The target here is a DUF1842 domain-containing protein from Mycobacterium, and the binder is an 82-residue three-helix minibinder. The sequence shown may be just one domain of the protein.

Target sequence: MASTPTRAINLAQHLVAVRLAIPDARGRIKRGQLDCIVPIQPTPASQTYSARMQYTHWTPPHVHIVEPTLALHPGATHLPHVYSGNELCLYFPGEWQHGMLLATTIVPWTAEWLLHYEIWLATGEWTGGGYHPTRADRASRFG
Starting binder sequence: MMSREEMIERASERFLVLLKYPAGDVDDVDLGSKEAVKELVSQVGDLGNFSESDLRRLARQIAEELVDEFFRQAQAAARRAA

The site is mostly two target helices, one running through A12, Q13, L15, V16, A17, R19, L20 and A21, the other through A103, T104, T105 and W109. Beside them lie a strand, R26 to I29, and loops holding M1, I9, N10, P23 and G99 to L101. So it is a largely greasy surface with arginines at one edge. In the starting binder, helix 1 lies along L20 and V16, the loop after it faces R19 and the strand, and helix 3 covers A17, A21 and the L101 to T104 stretch.

Every structure and every effect described below comes from a prediction model, not an experiment, and real binding may differ. Each substitution is made on the parent sequence, meaning the best-ranked version so far.

Start with Q43D, on binder helix 2. Due to this substitution, the interaction is predicted to be reinforced, so D43 joins the parent sequence. Neither the neutral Q nor the acidic D makes a steady contact with the target, so the contacts don't explain the gain.

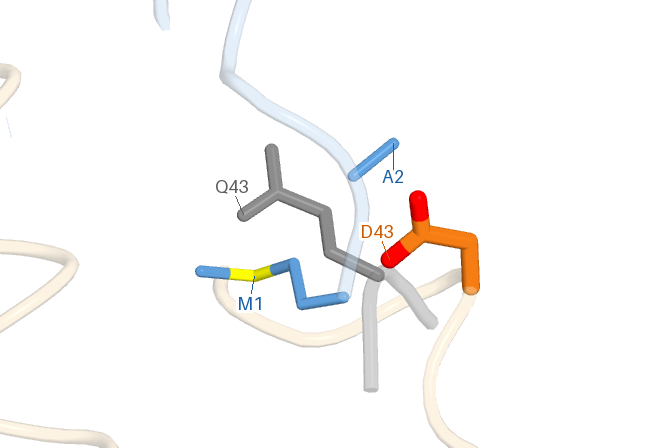
Q43D on the binder, with the old side chain in gray, the new one in orange and target residues M1 and A2 in blue. Only one of the repeated predictions is pictured each time, with dashes for its possible hydrogen bonds; the text goes by what most predictions agree on, which may be fewer bonds.

Next is F15S, on binder helix 1. Introducing it is predicted to lower binding to the target greatly, and the parent sequence stays. F15 lies against the target's Q13 and V16; with S15 the model no longer settles on a dependable placement. Probably a small polar side chain can't replace the greasy area that the ring covers.

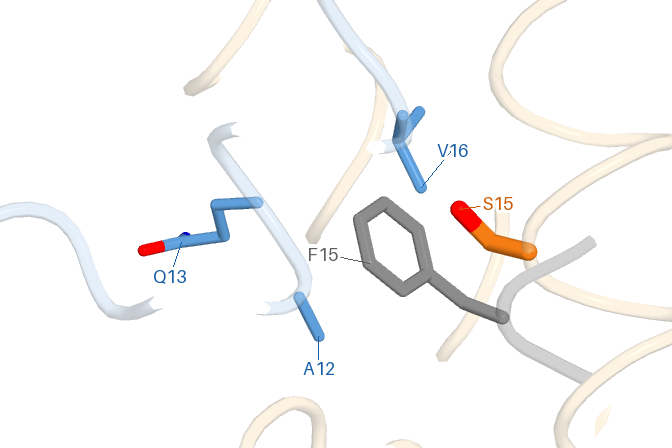
F15S on the binder, shown with target residues A12, Q13 and V16.

A77Q sits on binder helix 3. Against the running best, it is predicted to leave a better binder, and Q77 is carried forward. A77 has no steady contact with the target, whereas Q77 reaches T104 and T105. The longer, polar side chain plausibly suits those two threonines. Elsewhere, the binder's E39 also comes to rest on the target's L11.

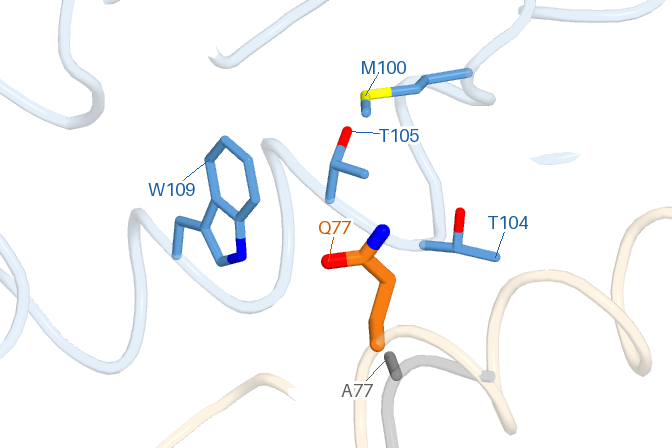
A77Q on the binder, shown with target residues M100, T104, T105 and W109.

Now R14M, on binder helix 1. Relative to the running best, predicted binding improves by a large margin, and M14 enters the parent sequence. R14 packs against V16 but puts its positive charge close to the target's R19. M14 touches V16, R19 and L20 with no charge to repel, which likely helps. The whole pose shifts too: binder D30's side chain now H-bonds to the backbone of I29, and A36 packs on A12 while its backbone H-bonds to N10. In exchange, E35 and E39 lose contacts, so the credit can't all go to M14's own packing.

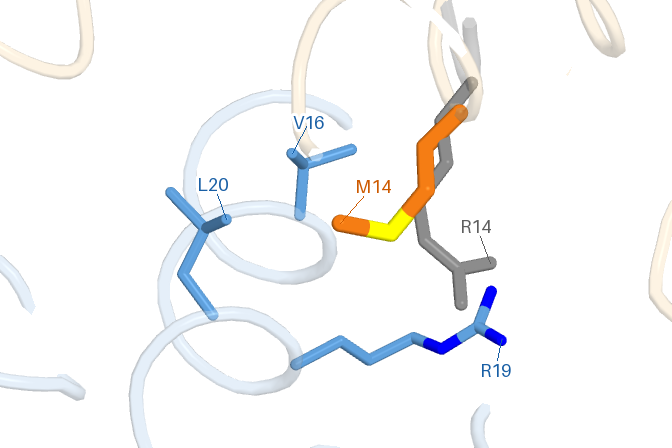
R14M on the binder, shown with target residues V16, R19 and L20.

G32D is at the start of binder helix 2. In this variant, recognition of the target is predicted to be poorer than in the running best, so G32 stays. G32 only grazes I29. D32 packs on I29 and K30 and its side chain H-bonds to the backbone of R31, yet D30's H-bond to the I29 backbone disappears. The new contacts apparently don't make up for the disturbance.

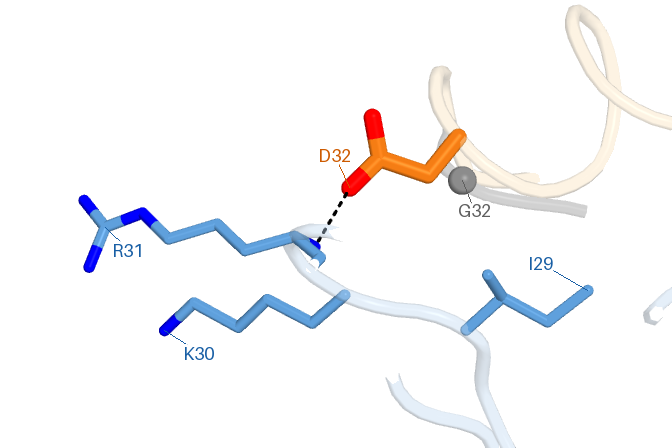
G32D on the binder, shown with target residues I29, K30 and R31.

D28N changes the binder loop between helices 1 and 2. Once this variant is adopted, the binder is expected to hold the target more loosely, and D28 remains. D28 forms salt bridges with the target's R19 and R26; N28 has no steady contact. N is nearly the same size but carries no charge, so the missing negative charge is the likely reason.

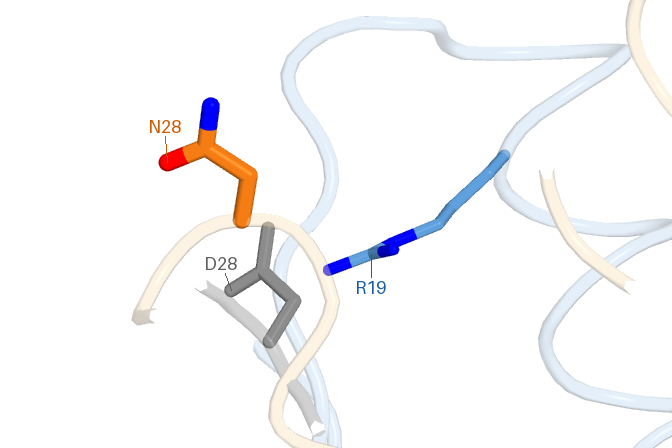
D28N on the binder, with the old binder laid onto the new pose and target residue R19 drawn.

E35D, on binder helix 2, keeps the charge and shortens the side chain. Due to this substitution, the interaction is predicted to be undermined, and E35 is kept. E35 has no steady contact, while D35 packs on I29 and K30 and its side chain H-bonds to the backbone of R31. Against that, D30 loses its H-bond to I29, and A36 trades its contacts with N10 and A12 for packing on I29. Perhaps the local gain costs more than it brings.

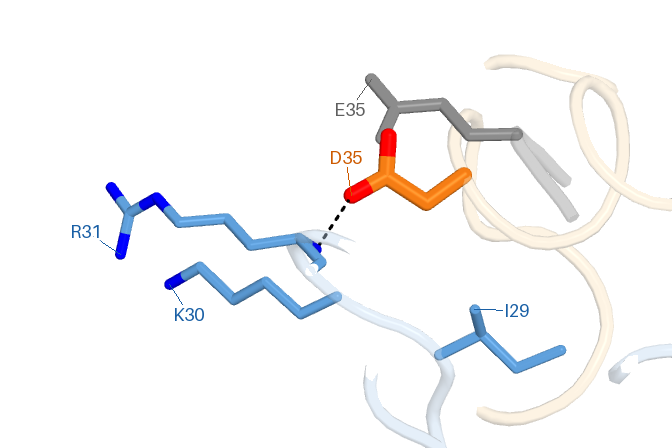
E35D on the binder, with the old binder laid onto the new pose and target residues I29, K30 and R31 drawn.

L66F is in the middle of binder helix 3. Introducing it is predicted to lower binding to the target greatly, so L66 stays. L66 packs on Q13, V16 and A17. F66 holds Q13 and A17 and reaches L101, but gives up V16, and the pose shifts: D30 loses its contacts with R28 and I29, and F70 comes off A21. The bulkier ring is probably too large for this spot.

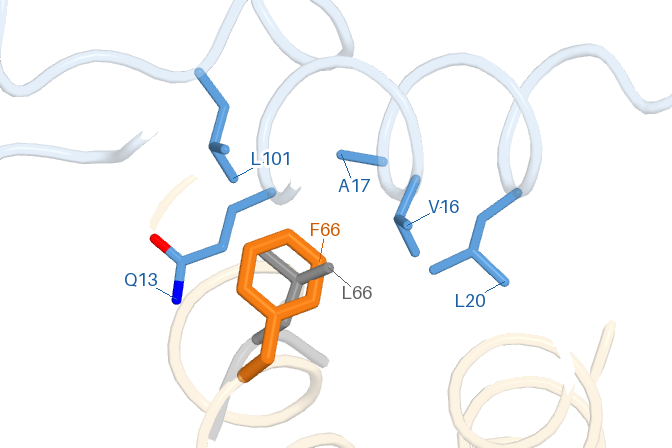
L66F on the binder, shown with target residues Q13, V16, A17, L20 and L101.

A36R is on binder helix 2. Against the running best, it is predicted to leave a poorer binder, and A36 is retained. A36 packs on A12 and its backbone H-bonds to N10; R36 has neither contact and merely brushes I29. The pose shifts, and D30 lets go of R28 and I29. A long, charged side chain likely doesn't fit where a small one sits close.

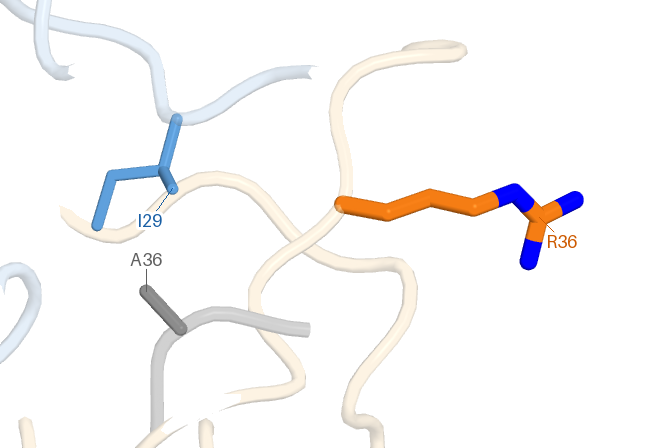
A36R on the binder, with the old binder laid onto the new pose and target residue I29 drawn.

F15M returns to position 15 on binder helix 1, this time with a greasy replacement. Relative to the running best, predicted binding deteriorates badly, so F15 stays. M15 still packs on Q13 and V16, so the local contacts look alike, though D30 loses its H-bond to I29 and A36 its contacts with N10 and A12. Possibly the flat aromatic ring matters here, beyond greasiness alone.

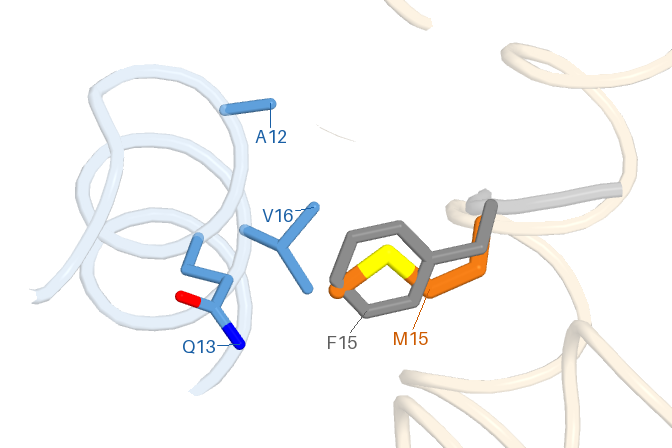
F15M on the binder, shown with target residues A12, Q13 and V16.

F15H keeps a ring at that position, but a smaller and more polar one. In this variant, recognition of the target is predicted to be far poorer than in the running best, and F15 is kept again. H15 holds V16 but loses Q13, the pose shifts, and contacts from D30 and A36 go. A polar ring is presumably a weak match for this greasy patch.

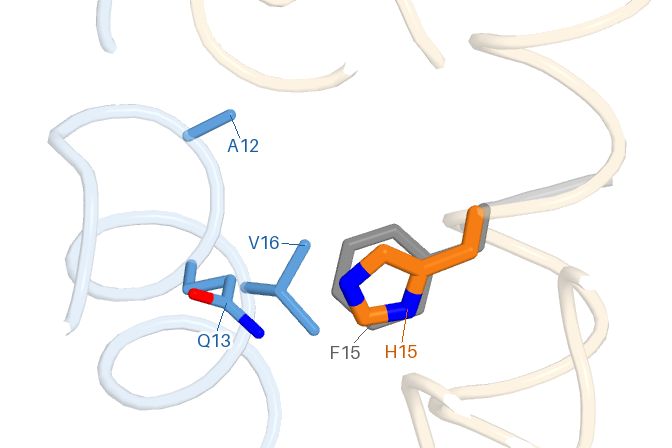
F15H on the binder, shown with target residues A12, Q13 and V16.

V37Q is on binder helix 2. Once this variant is adopted, the binder is expected to bind the target more loosely, so V37 remains. V37 only skims A12, and Q37 has no steady contact. Neighboring A36 loses both its packing on A12 and its backbone H-bond to N10. A polar side chain may simply suit the surroundings of A12 less well.

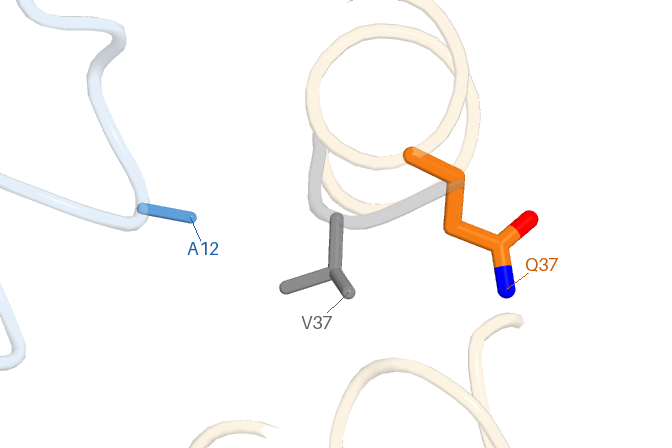
V37Q on the binder, shown with target residue A12.

R10L is on binder helix 1. Due to this substitution, the interaction is predicted to be undermined, and R10 stays. R10 packs on the target's P23, while L10 turns to L20 instead. The pose shifts, with D30's H-bond to I29 and A36's packing on A12 both lost. The shorter L probably can't cover P23 as the long R does.

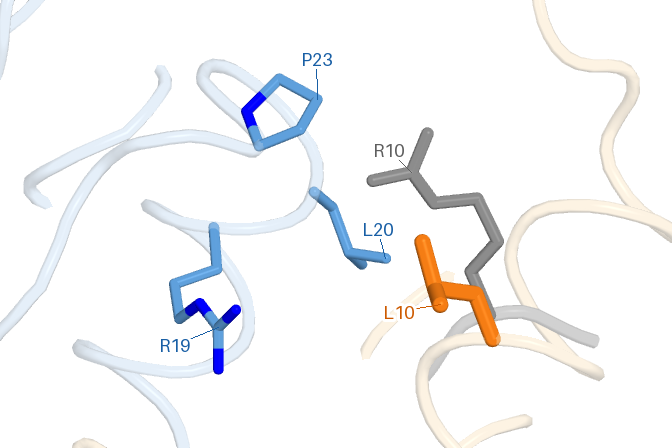
R10L on the binder, shown with target residues R19, L20 and P23.

F70M is on binder helix 3. Introducing it is predicted to lower binding to the target, so F70 remains. F70 touches A17, A21, L101, A103 and T104; M70 keeps A17 and L101 and adds L20. D30's H-bond to the I29 backbone also goes, which may contribute, but the contacts don't settle the cause.

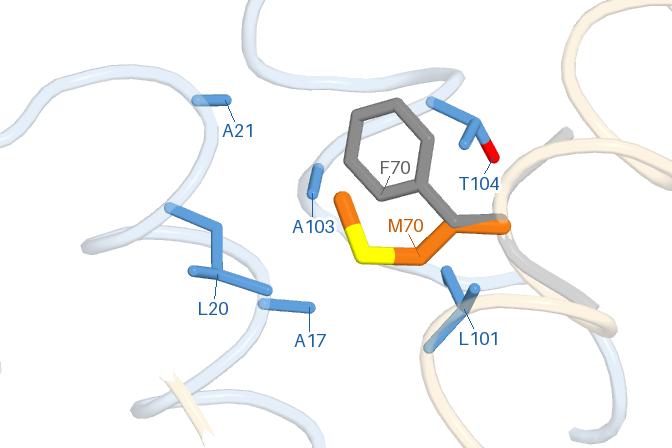
F70M on the binder, shown with target residues A17, L20, A21, L101, A103 and T104.

S42I is on binder helix 2. Against the running best, it is predicted to leave a poorer binder, and S42 is kept. S42 just grazes the target's M1, and I42 has no steady contact. Around it, E35 and A36 pick up packing on I29, while D30, A36 and L40 lose contacts with I29, N10 and Q13. No direct contact accounts for the drop.

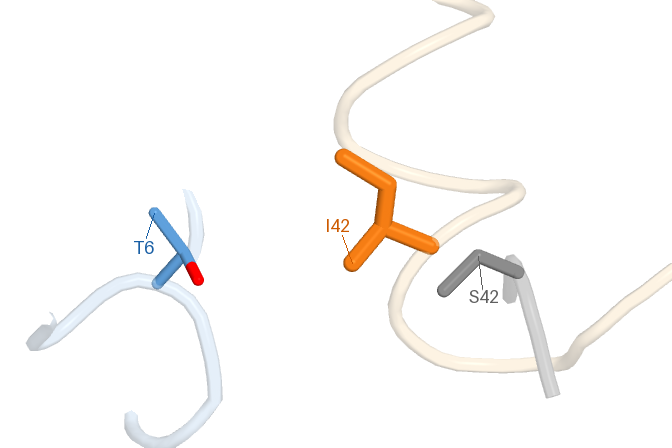
S42I on the binder, with the old binder laid onto the new pose and target residue T6 drawn.

V44L is also on binder helix 2. Relative to the running best, predicted binding deteriorates, so V44 stays. Neither side chain steadily touches the target. E39 gains packing on N10 and an H-bond with H57, but D30 and A36 lose their H-bonds to I29 and N10. Why so remote a change does this isn't clear from the contacts.

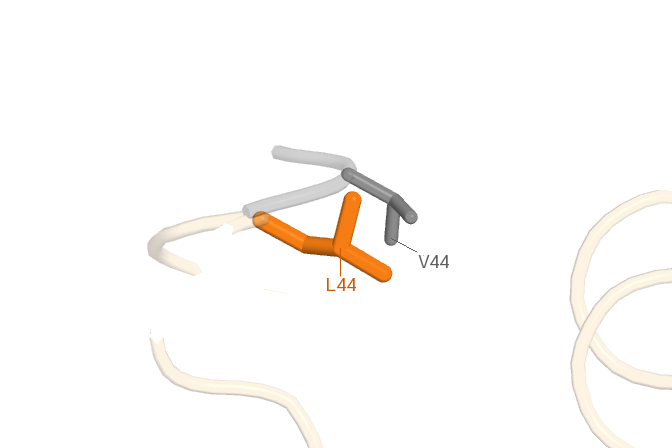
V44L on the binder, with no target residue close enough to be drawn.

S33A is near the start of binder helix 2. In this variant, recognition of the target is predicted to be about equal to that of the running best, and the parent sequence keeps S33. S33 only skims A12, L15, R28 and I29, and A33 does much the same without R28. The hydroxyl seemingly does little here.

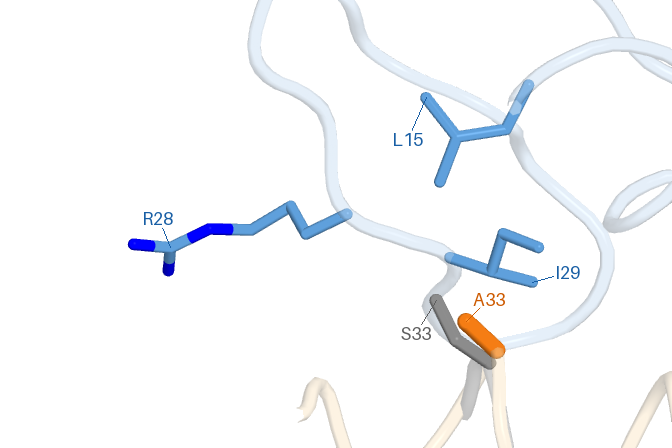
S33A on the binder, shown with target residues L15, R28 and I29.

F70L puts a smaller greasy side chain at position 70 on binder helix 3. Once this variant is adopted, the binder is expected to bind the target about as before, and F70 stays in the parent sequence. L70 keeps A17 and L101 but loses A21, A103 and T104. Q77 gains packing on T104, while M7 comes off L20. Greasy contact with A17 and L101 may be enough here.

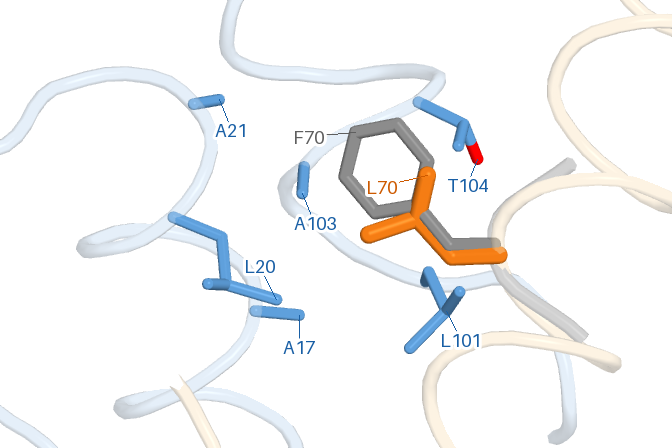
F70L on the binder, shown with target residues A17, L20, A21, L101, A103 and T104.

The overall best is therefore the R14M variant, which carries Q43D, A77Q and R14M together. It is predicted to bind far better than the starting binder, with a confidently modelled interface.

Final binder sequence: MMSREEMIERASEMFLVLLKYPAGDVDDVDLGSKEAVKELVSDVGDLGNFSESDLRRLARQIAEELVDEFFRQAQAQARRAA

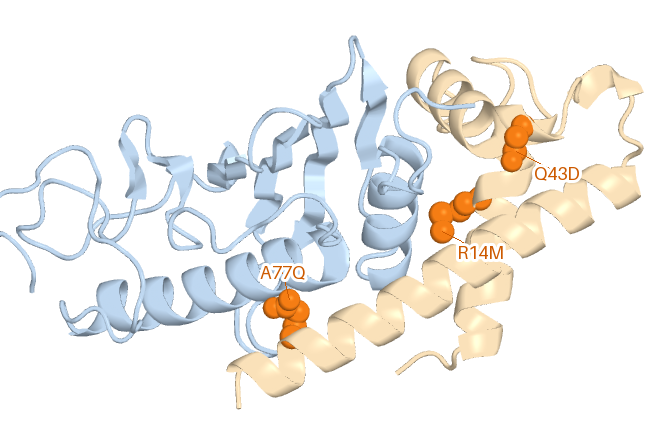
The whole final complex, with the target in pale blue, the binder in pale orange and the side chains that differ from the start as orange spheres.

So what does this target want? The predictions favor a greasy helix 1 over V16 and L20: F at position 15, where S, M and H all fare far worse, and an uncharged M at 14, away from R19's positive charge. They favor R at 10 over P23, and a negative charge at 28 facing R19 and R26. On helix 3, L suits 66 better than the larger F. Position 70 takes F or L about equally, but M does worse. Q at 77 suits T104 and T105, and Q73, never varied, H-bonds to the G99 to L101 loop and T104. On helix 2, keep 36 small, beside A12 and N10.

Avoid positive charge near R19, polar swaps at 15, and bulk at 36. Be wary of new contacts around I29 to R31 too: G32D and E35D both gain some there and still rank worse. The effects at 42, 43 and 44 have no clear explanation in the contacts, so treat them as observations rather than rules.